Interviewer: The target is an acetyltransferase from Bacteroidota, possibly just one domain of it: MWSHIGRTQISAGPRALIDIGDNTFINTGAVISSRKCIRIGSNCHIANDVVIMDDDFHDVASHTTNSGAQTIFIGNNVWLATRCIVLKGVSIGDGAVVAAGAVVTKDVPPYTLVGGVPAKPIRNIKPVEQTF

The starting binder is a nanobody: EVQLVESGGGLVQPGGSLRLSCAASGFNIGGYVMAWFRQAPGKEREFVAESFSRTLAAYGASVVGRFTMSRDDSKNTVYLQMNSLRAEDTAVYYCAAILKELVGLDYSYWGQGTLVTVSS

The two are predicted to dock like this:
């Protein structure tokens, strides 16, 4: 049986908080690493090999640190597709979808599909009207 | 074997309505993003609609407000209700599918298409 390709890694520093709401699914190989605070809402889907880090480590190429960890907020019903990366200080609104391979450097509005490097809006998502 | 089979295309007058269906087999659509694309002769394929779930969809600018996508997971089928049809809606309409985890990449599965002709 082949059910896992990698190990999910959830790491919090000594004074950091990671809070994940009910029914949120986190697939194999995902990395959620906090030095301050990462809050993820309920009913989210975090696909394989997604990276969520509220600290960017200092930039080796420039030999300076731009860091201080900055809180990440991810709302409810958010879909983070395969291998996307969420950087420090980002807020992702409810119902947003982050395309596979995207690098999220800025806030994502609710009900928006974003993609690319850096991630940009692709299209708006509409709730479907329920009928009985 | 994965298949997507579109149906419901045909000839319709401007201002009319048409409902397309896409029946899936070989996989369960509940784990997939389902979409409609269209291609007019000599033109590139154009995004029409995308269903992320029973409750979430997206639409191309040229069809928003006129077209409605829906899905029935129990019948493994998606639909495109097309209202207020115009000549420029004439195209072959394709159903497409991709795993939800791979959204944003090229769609993995495609149907054969169904022709919609809007003409007086």
């Amino acid at each position: 049986m082949w059910s896992h390709i990698g190990r999910t890694q959830i790491s919090a520093g000594p004074r950091a908080l990671i809070d994940i709401g009910d029914n949120t699914f986190i697939n194999t190989g995902a990395v959620i690493s906090s030095r301050k605070c990462i809050r993820i809402g309920s009913n989210c889907h975090i696909a394989n090999d997604v990276v969520i880090m509220d600290d960017d480590f200092h930039d080796v190429a420039s030999h300076t640190t731009n860091s201080g960890a900055q809180t990440i907020f991810i709302g409810n019903n958010v879909w983070l597709a395969t291998r996307c990366i969420v950087l420090k200080g980002v807020s992702i609104g409810d119902g947003a979808v982050v395309a596979a391979g995207a690098v999220v450097t800025k806030d994502v509005p609710p009900y928006t599909l974003v993609g690319g490097v850096p991630a940009k809006p692709i299209r708006n998502i509409k709730p479907v009207e329920q009928t009985f | 074997e994965v298949q997507l089979v579109e149906s419901g295309g045909g000839l319709v007058q401007p201002g009319g309505s048409l409902r397309l269906s896409c029946a899936a087999s070989g996989f369960n659509i509940g784990g997939y993003v389902m979409a409609w694309f269209r291609q007019a002769p000599g033109k590139e394929r154009e995004f029409v609609a995308e269903s992320f779930s029973r409750t979430l969809a997206a639409y191309g600018a040229s069809v928003v407000g006129r077209f409605t996508m829906s899905r029935d997971d129990s019948k493994n089928t998606v639909y495109l209700q097309m209202n207020s049809l115009r000549a420029e809606d004439t195209a072959v309409y394709y159903c497409a599918a991709i795993l939800k985890e791979l959204v944003g990449l090229d769609y993995s599965y495609w149907g054969q298409g169904t022709l919609v002709t809007v003409s007086s």

How does it sit?

Designer: Mainly through CDR2 and CDR3, with residues numbered sequentially along each chain. In CDR2, the backbones of T55 and A57 hydrogen-bond to target V128 and K126, F52 and L56 lie against target I125, and E50 forms a salt bridge with target R123. In CDR3, K100 rests on target W79, E101 hydrogen-bonds to target N27, H45 and T82, and V103 pairs backbones with target A100. The structures here are computed, and every effect on binding is a prediction from them, not a measurement.

Interviewer: Before I put T55R and L105R on the order sheet, do they hurt binding?

Designer: Yes, predicted binding suffers, so the starting design stays. R55 keeps the backbone bond to target V128. R105 still touches target A100 but brings a positive charge near target R83. Repulsion is a plausible cause, though the mutations aren't separated.

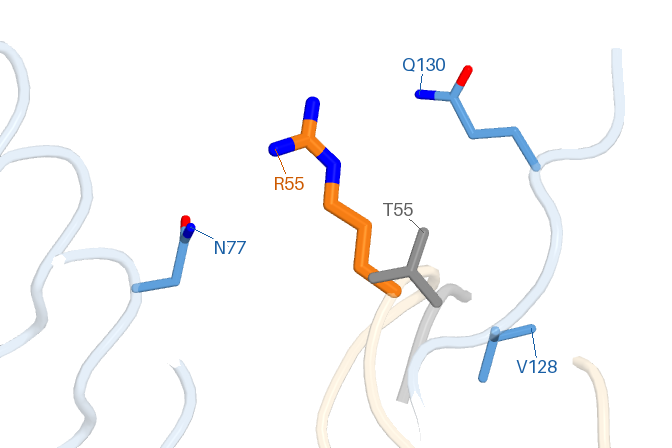
T55R near target N77, V128 and Q130, with the old side chain gray, the new one orange and target residues blue. Each close-up shows one of several predicted models, with close polar atoms joined by dashes; only those that persist from model to model count as bonds in the text.

Interviewer: Up, down or flat: binding after L56M and E101D?

Designer: Far up, by prediction, and this becomes the working design. M56 stays against target I125 but loses leucine's contact with Y111. D101 keeps glutamate's hold on target N27, H45, A47 and T82. A shorter acid may make those bonds with less flexibility to give up, but the contacts don't explain the gain or assign the credit.

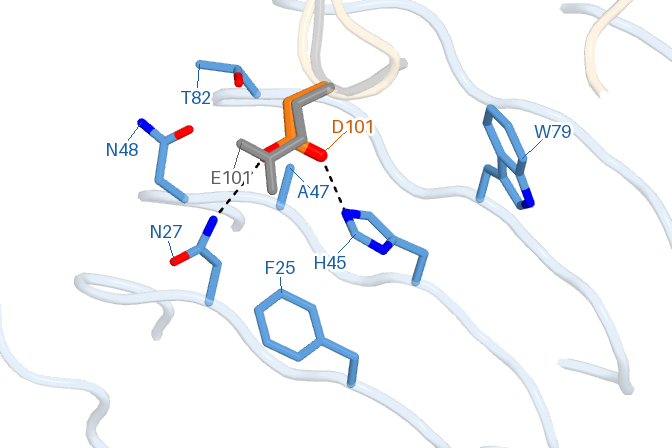
E101D among target F25, N27, H45, A47, N48, W79 and T82.

Interviewer: If G104L goes in, is the complex more or less stable?

Designer: Much less stable, the prediction says. G104 in CDR3 only grazes target A99, while leucine presses against A99, L113 and I122. Despite the added contact, I infer that the loop needs glycine's small size or backbone freedom.

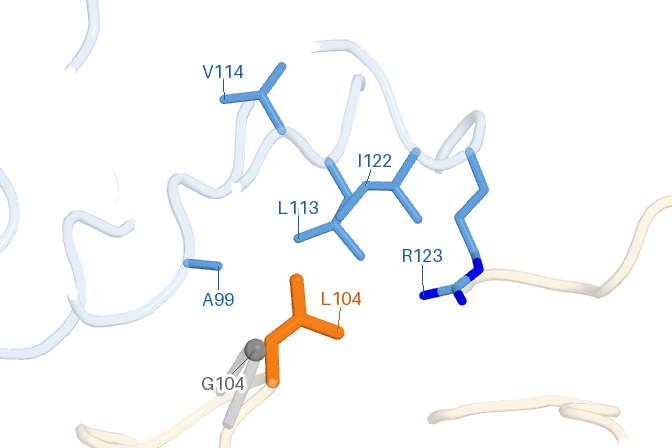
G104L beside target A99, L113, V114, I122 and R123.

Interviewer: N28T: good idea or bad idea for binding?

Designer: Neither, really. Predicted binding holds about steady, and N28 stays. This CDR1 position has no lasting contact with the target as either residue.

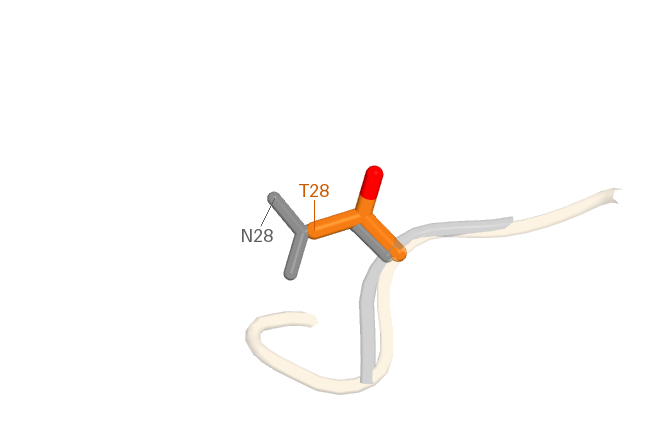
N28T, with no target residue close enough to draw.

Interviewer: Would ordering D101G cost me any binding?

Designer: Yes, it's expected to. Glycine keeps the backbone bonds to target T82 but gives up the hydrogen bonds to N27 and H45 and the contact with A47. That suggests the side chain itself contributes.

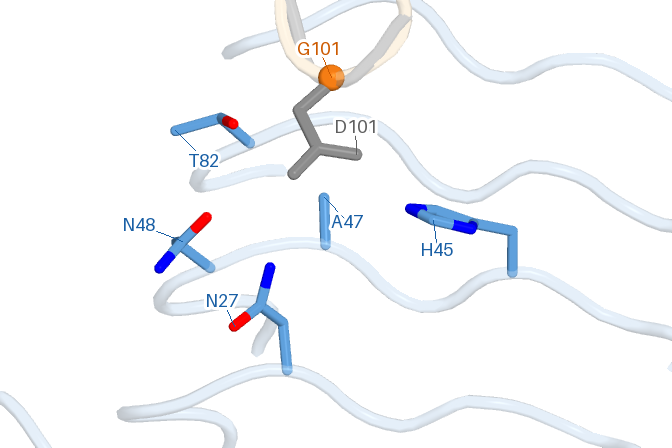
D101G near target N27, H45, A47, N48 and T82.

Interviewer: Which way does binding go with F52V, T55S, A57W and Y59Q?

Designer: Far down in the model. V52 keeps target W79 but no longer reaches V97 or I125, Q59 loses target K126, and D101 loses its bond to target N27. The backbone bonds at 55 and 57 survive, and W57 adds contact with target K126 and V128. Lost hydrophobic cover at 52 may matter, but no mutation is isolated.

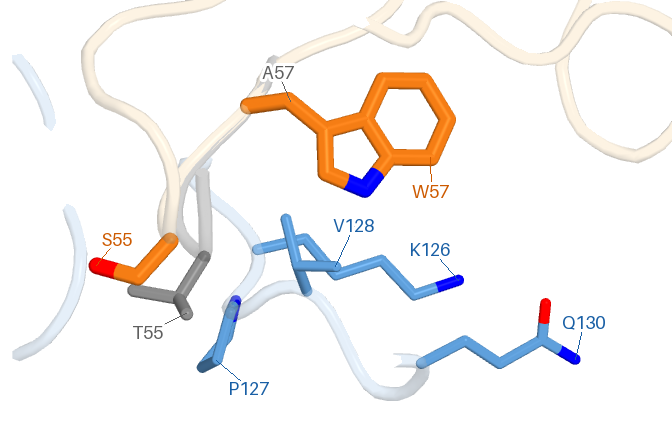
A57W and T55S alongside target K126, P127, V128 and Q130.

Interviewer: Does V103N make the complex more or less stable?

Designer: Far less stable, as computed. The backbone bond to target A100 remains, so the side chain is the likely problem. Target W79, V97 and L113 make a largely nonpolar neighborhood, where an amide would probably shed water without finding good partners.

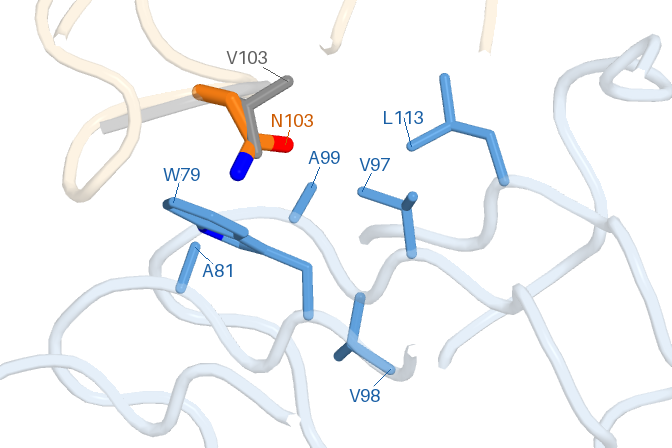
V103N among target W79, A81, V97, V98, A99 and L113.

Interviewer: Are A58G, K100S, D101E and S108A a good idea together?

Designer: A bad idea; predicted binding drops. G58 loses alanine's firm contact with target R123. S100 still touches target W79 and adds a backbone bond to it, E101 keeps aspartate's hydrogen bonds, and position 108 stays off the interface. The result fits a preference for aspartate at 101, without proving it.

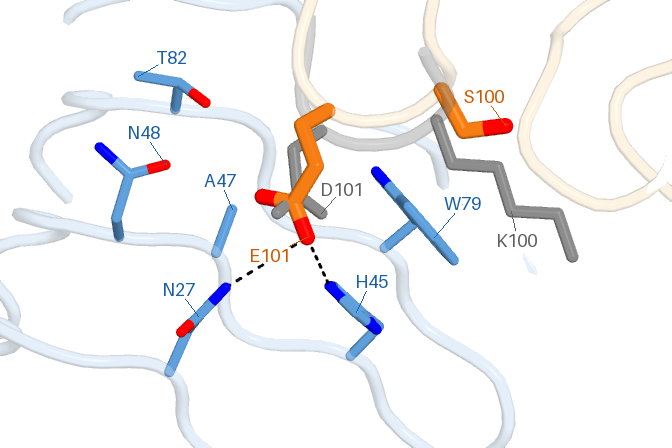
D101E and K100S near target N27, H45, A47, N48, W79 and T82.

Interviewer: Before F52W and G104L go on the order sheet, do they hurt?

Designer: Yes, modeled binding suffers badly. W52 touches target W79, V97 and I125 just as phenylalanine does, L104 again meets target A99, L113 and I122, and D101 trades its bond to target N27 for one to W79. G104L alone is already very costly, so this says little about tryptophan.

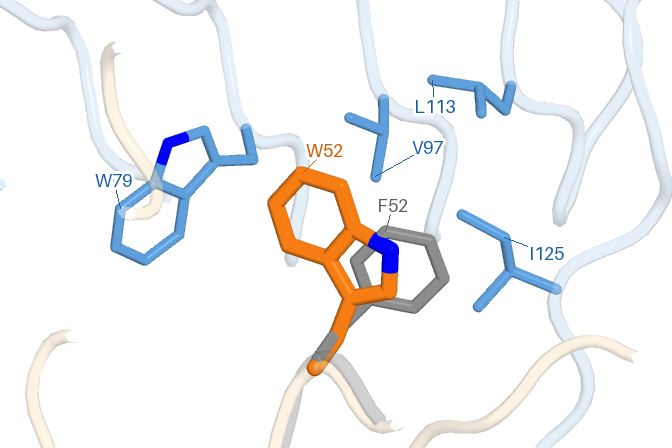
F52W against target W79, V97, L113 and I125.

Interviewer: Up, down or flat after G104D?

Designer: Sharply down, by prediction. The variant has no reliable placement on the target, so I can't describe new contacts. As with leucine, a side chain may simply not fit where glycine skims target A99.

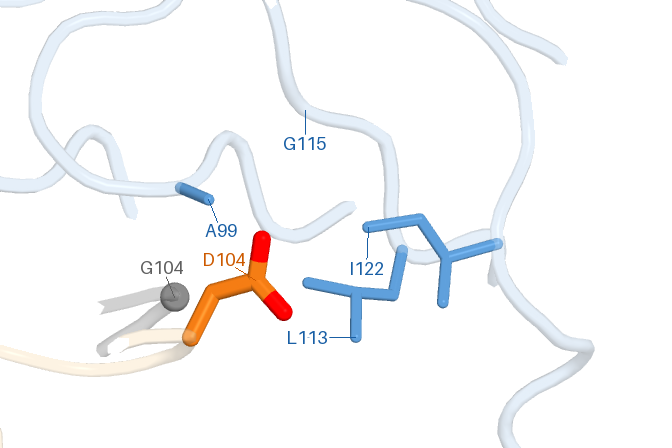
G104D near target A99, L113, G115 and I122.

Interviewer: With V33D, is the complex more or less stable?

Designer: It's predicted to be more stable, and this is the new working design. V33 in CDR1 touches target W79, whereas aspartate makes no lasting target contact. Elsewhere, K100 gains a backbone bond to W79, M56 gains target K126 and P127, and D101 loses its bond to target N27. The benefit may be indirect, though similar shifts appear in poorer variants too.

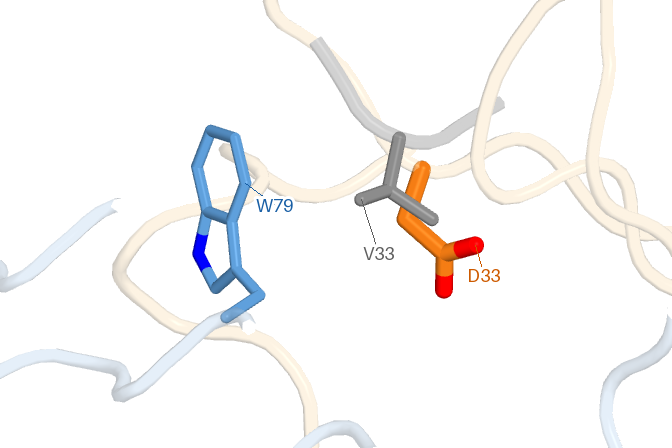
V33D beside target W79.

Interviewer: T55D with D101T: good or bad for binding?

Designer: Very bad, the model suggests. D55 loses the backbone bond to target V128. T101 loses target H45, A47 and T82 altogether and only brushes A100. Both loops lose an anchor, and either mutation could be responsible.

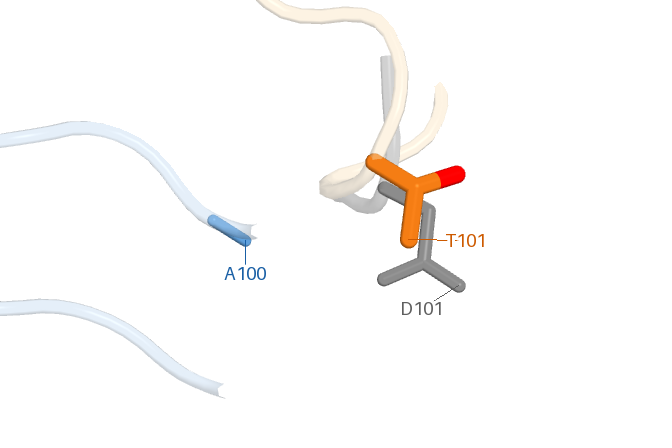
D101T near target A100, with the two designs superimposed.

Interviewer: Suppose I order T55Y, M56L, A57L and D101S. Does binding suffer?

Designer: Yes, heavily, in the prediction. Y55 and L57 keep their backbone bonds, L57 adds contact with target V128, and L56 loses target K126. S101 holds target T82 through its backbone but lets go of H45 and A47. That echoes D101G, though the CDR2 mutations may share the cost.

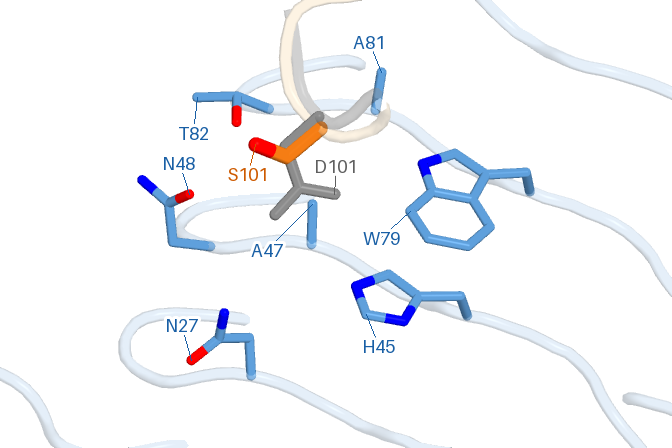
D101S among target N27, H45, A47, N48, W79, A81 and T82.

Interviewer: Does G104R send binding up, down or nowhere?

Designer: Predicted binding goes far down, with no dependable bound arrangement to inspect. Nonpolar, acidic and basic replacements all fare poorly beside target A99, which points to space or backbone shape more than charge.

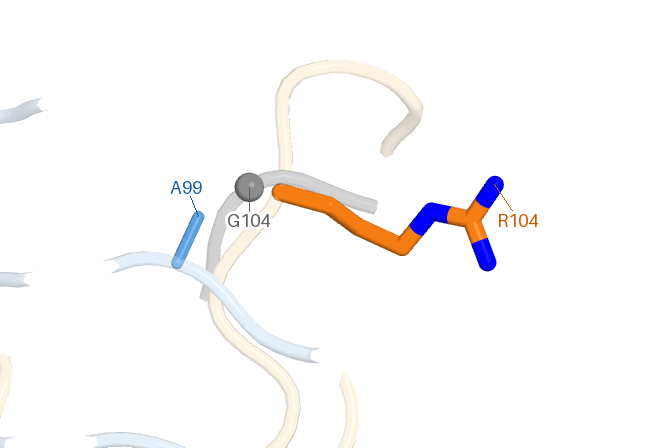
G104R next to target A99.

Interviewer: What happens to the complex's stability with E50Q, G104R, L105A and Y107D?

Designer: It's expected to fall steeply, and the binder's position is uncertain. E50Q removes the charge that pairs with target R123, L105A shortens the side chain on target A100, and Y107D replaces a ring that grazes R123. G104R alone could account for the result, so the others can't be judged.

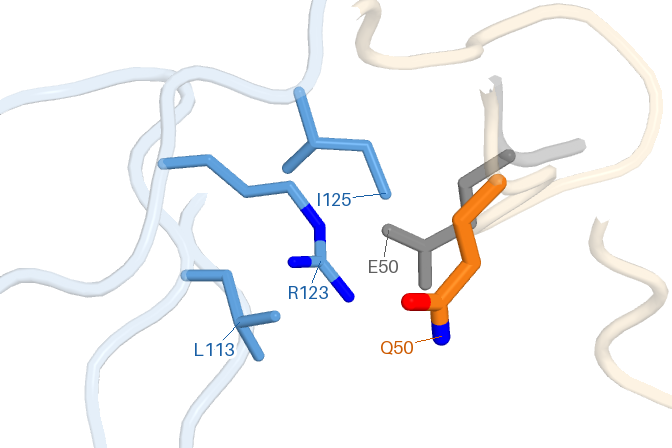
E50Q near target L113, R123 and I125, with the variant overlaid on the working design.

Interviewer: Is combining E50R, A58V, D101S and L105Y a good idea?

Designer: A bad one; predicted binding drops a long way, again without a trustworthy placement. R50 would put a positive charge by target R123, and S101 removes the acid that bonds to target H45. V58 and Y105 add bulk by target R123 and A100, respectively. Any of these could contribute.

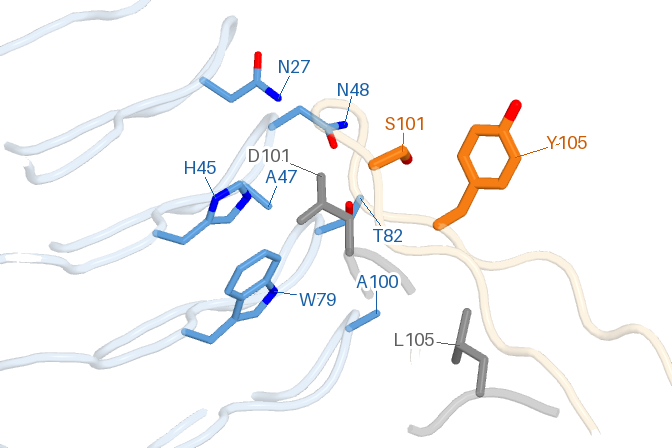
D101S and L105Y near target N27, H45, A47, N48, W79, T82 and A100, with the variant overlaid on the working design.

Interviewer: Before I write down S53T, A58G, K100R and S108A, do they hurt binding?

Designer: No, they're predicted to help, and they join the working design. R100 stays on target W79, without lysine's backbone bond, and positions 53 and 108 remain off the interface. G58 gives up firm contact with target R123 and I125 while E50 settles against both, perhaps using the freed room. D101 also lies closer against target H45. A58G and S108A appear in a poorer variant too, so no single mutation earns the credit.

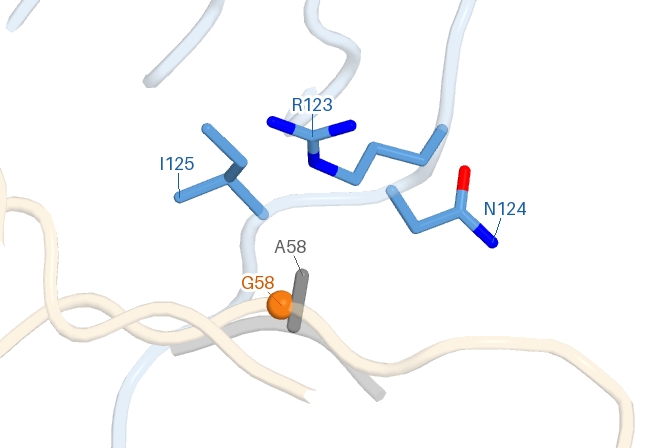
A58G beside target R123, N124 and I125.

Interviewer: Which design is best overall?

Designer: That one, carrying V33D, S53T, L56M, A58G, K100R, E101D and S108A. Its interface is modeled with confidence, and it's predicted to bind far better than the start: EVQLVESGGGLVQPGGSLRLSCAASGFNIGGYDMAWFRQAPGKEREFVAESFTRTMAGYGASVVGRFTMSRDDSKNTVYLQMNSLRAEDTAVYYCAAILRDLVGLDYAYWGQGTLVTVSS

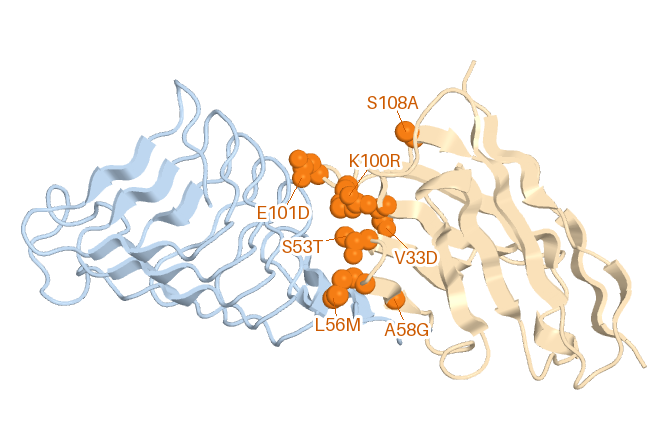
The final complex, with the target pale blue, the binder pale orange and side chains that differ from the start as orange spheres.

Interviewer: So what does this target want from a binder?

Designer: In CDR3, the predictions favor aspartate at 101, with its side chain on target H45 and its backbone on T82. They favor nonpolar valine at 103 and glycine at 104. The best design also rests arginine at 100 on target W79 and leucine at 105 on target A100, while aspartate beats valine at CDR1 position 33.

In CDR2, it pairs the backbones of 55 and 57 with target V128 and K126, covers target W79, V97 and I125 with an aromatic ring at 52, and lays methionine at 56 across target Y111 and I125 to P127. Target R123 meets an acid at 50 and framework F47. These CDR2 preferences are less certain, since their mutations only come in combinations.

The predictions argue against a side chain at 104, a polar amide at 103 and losing the acid at 101, and more tentatively against positive charge facing target R83 or R123.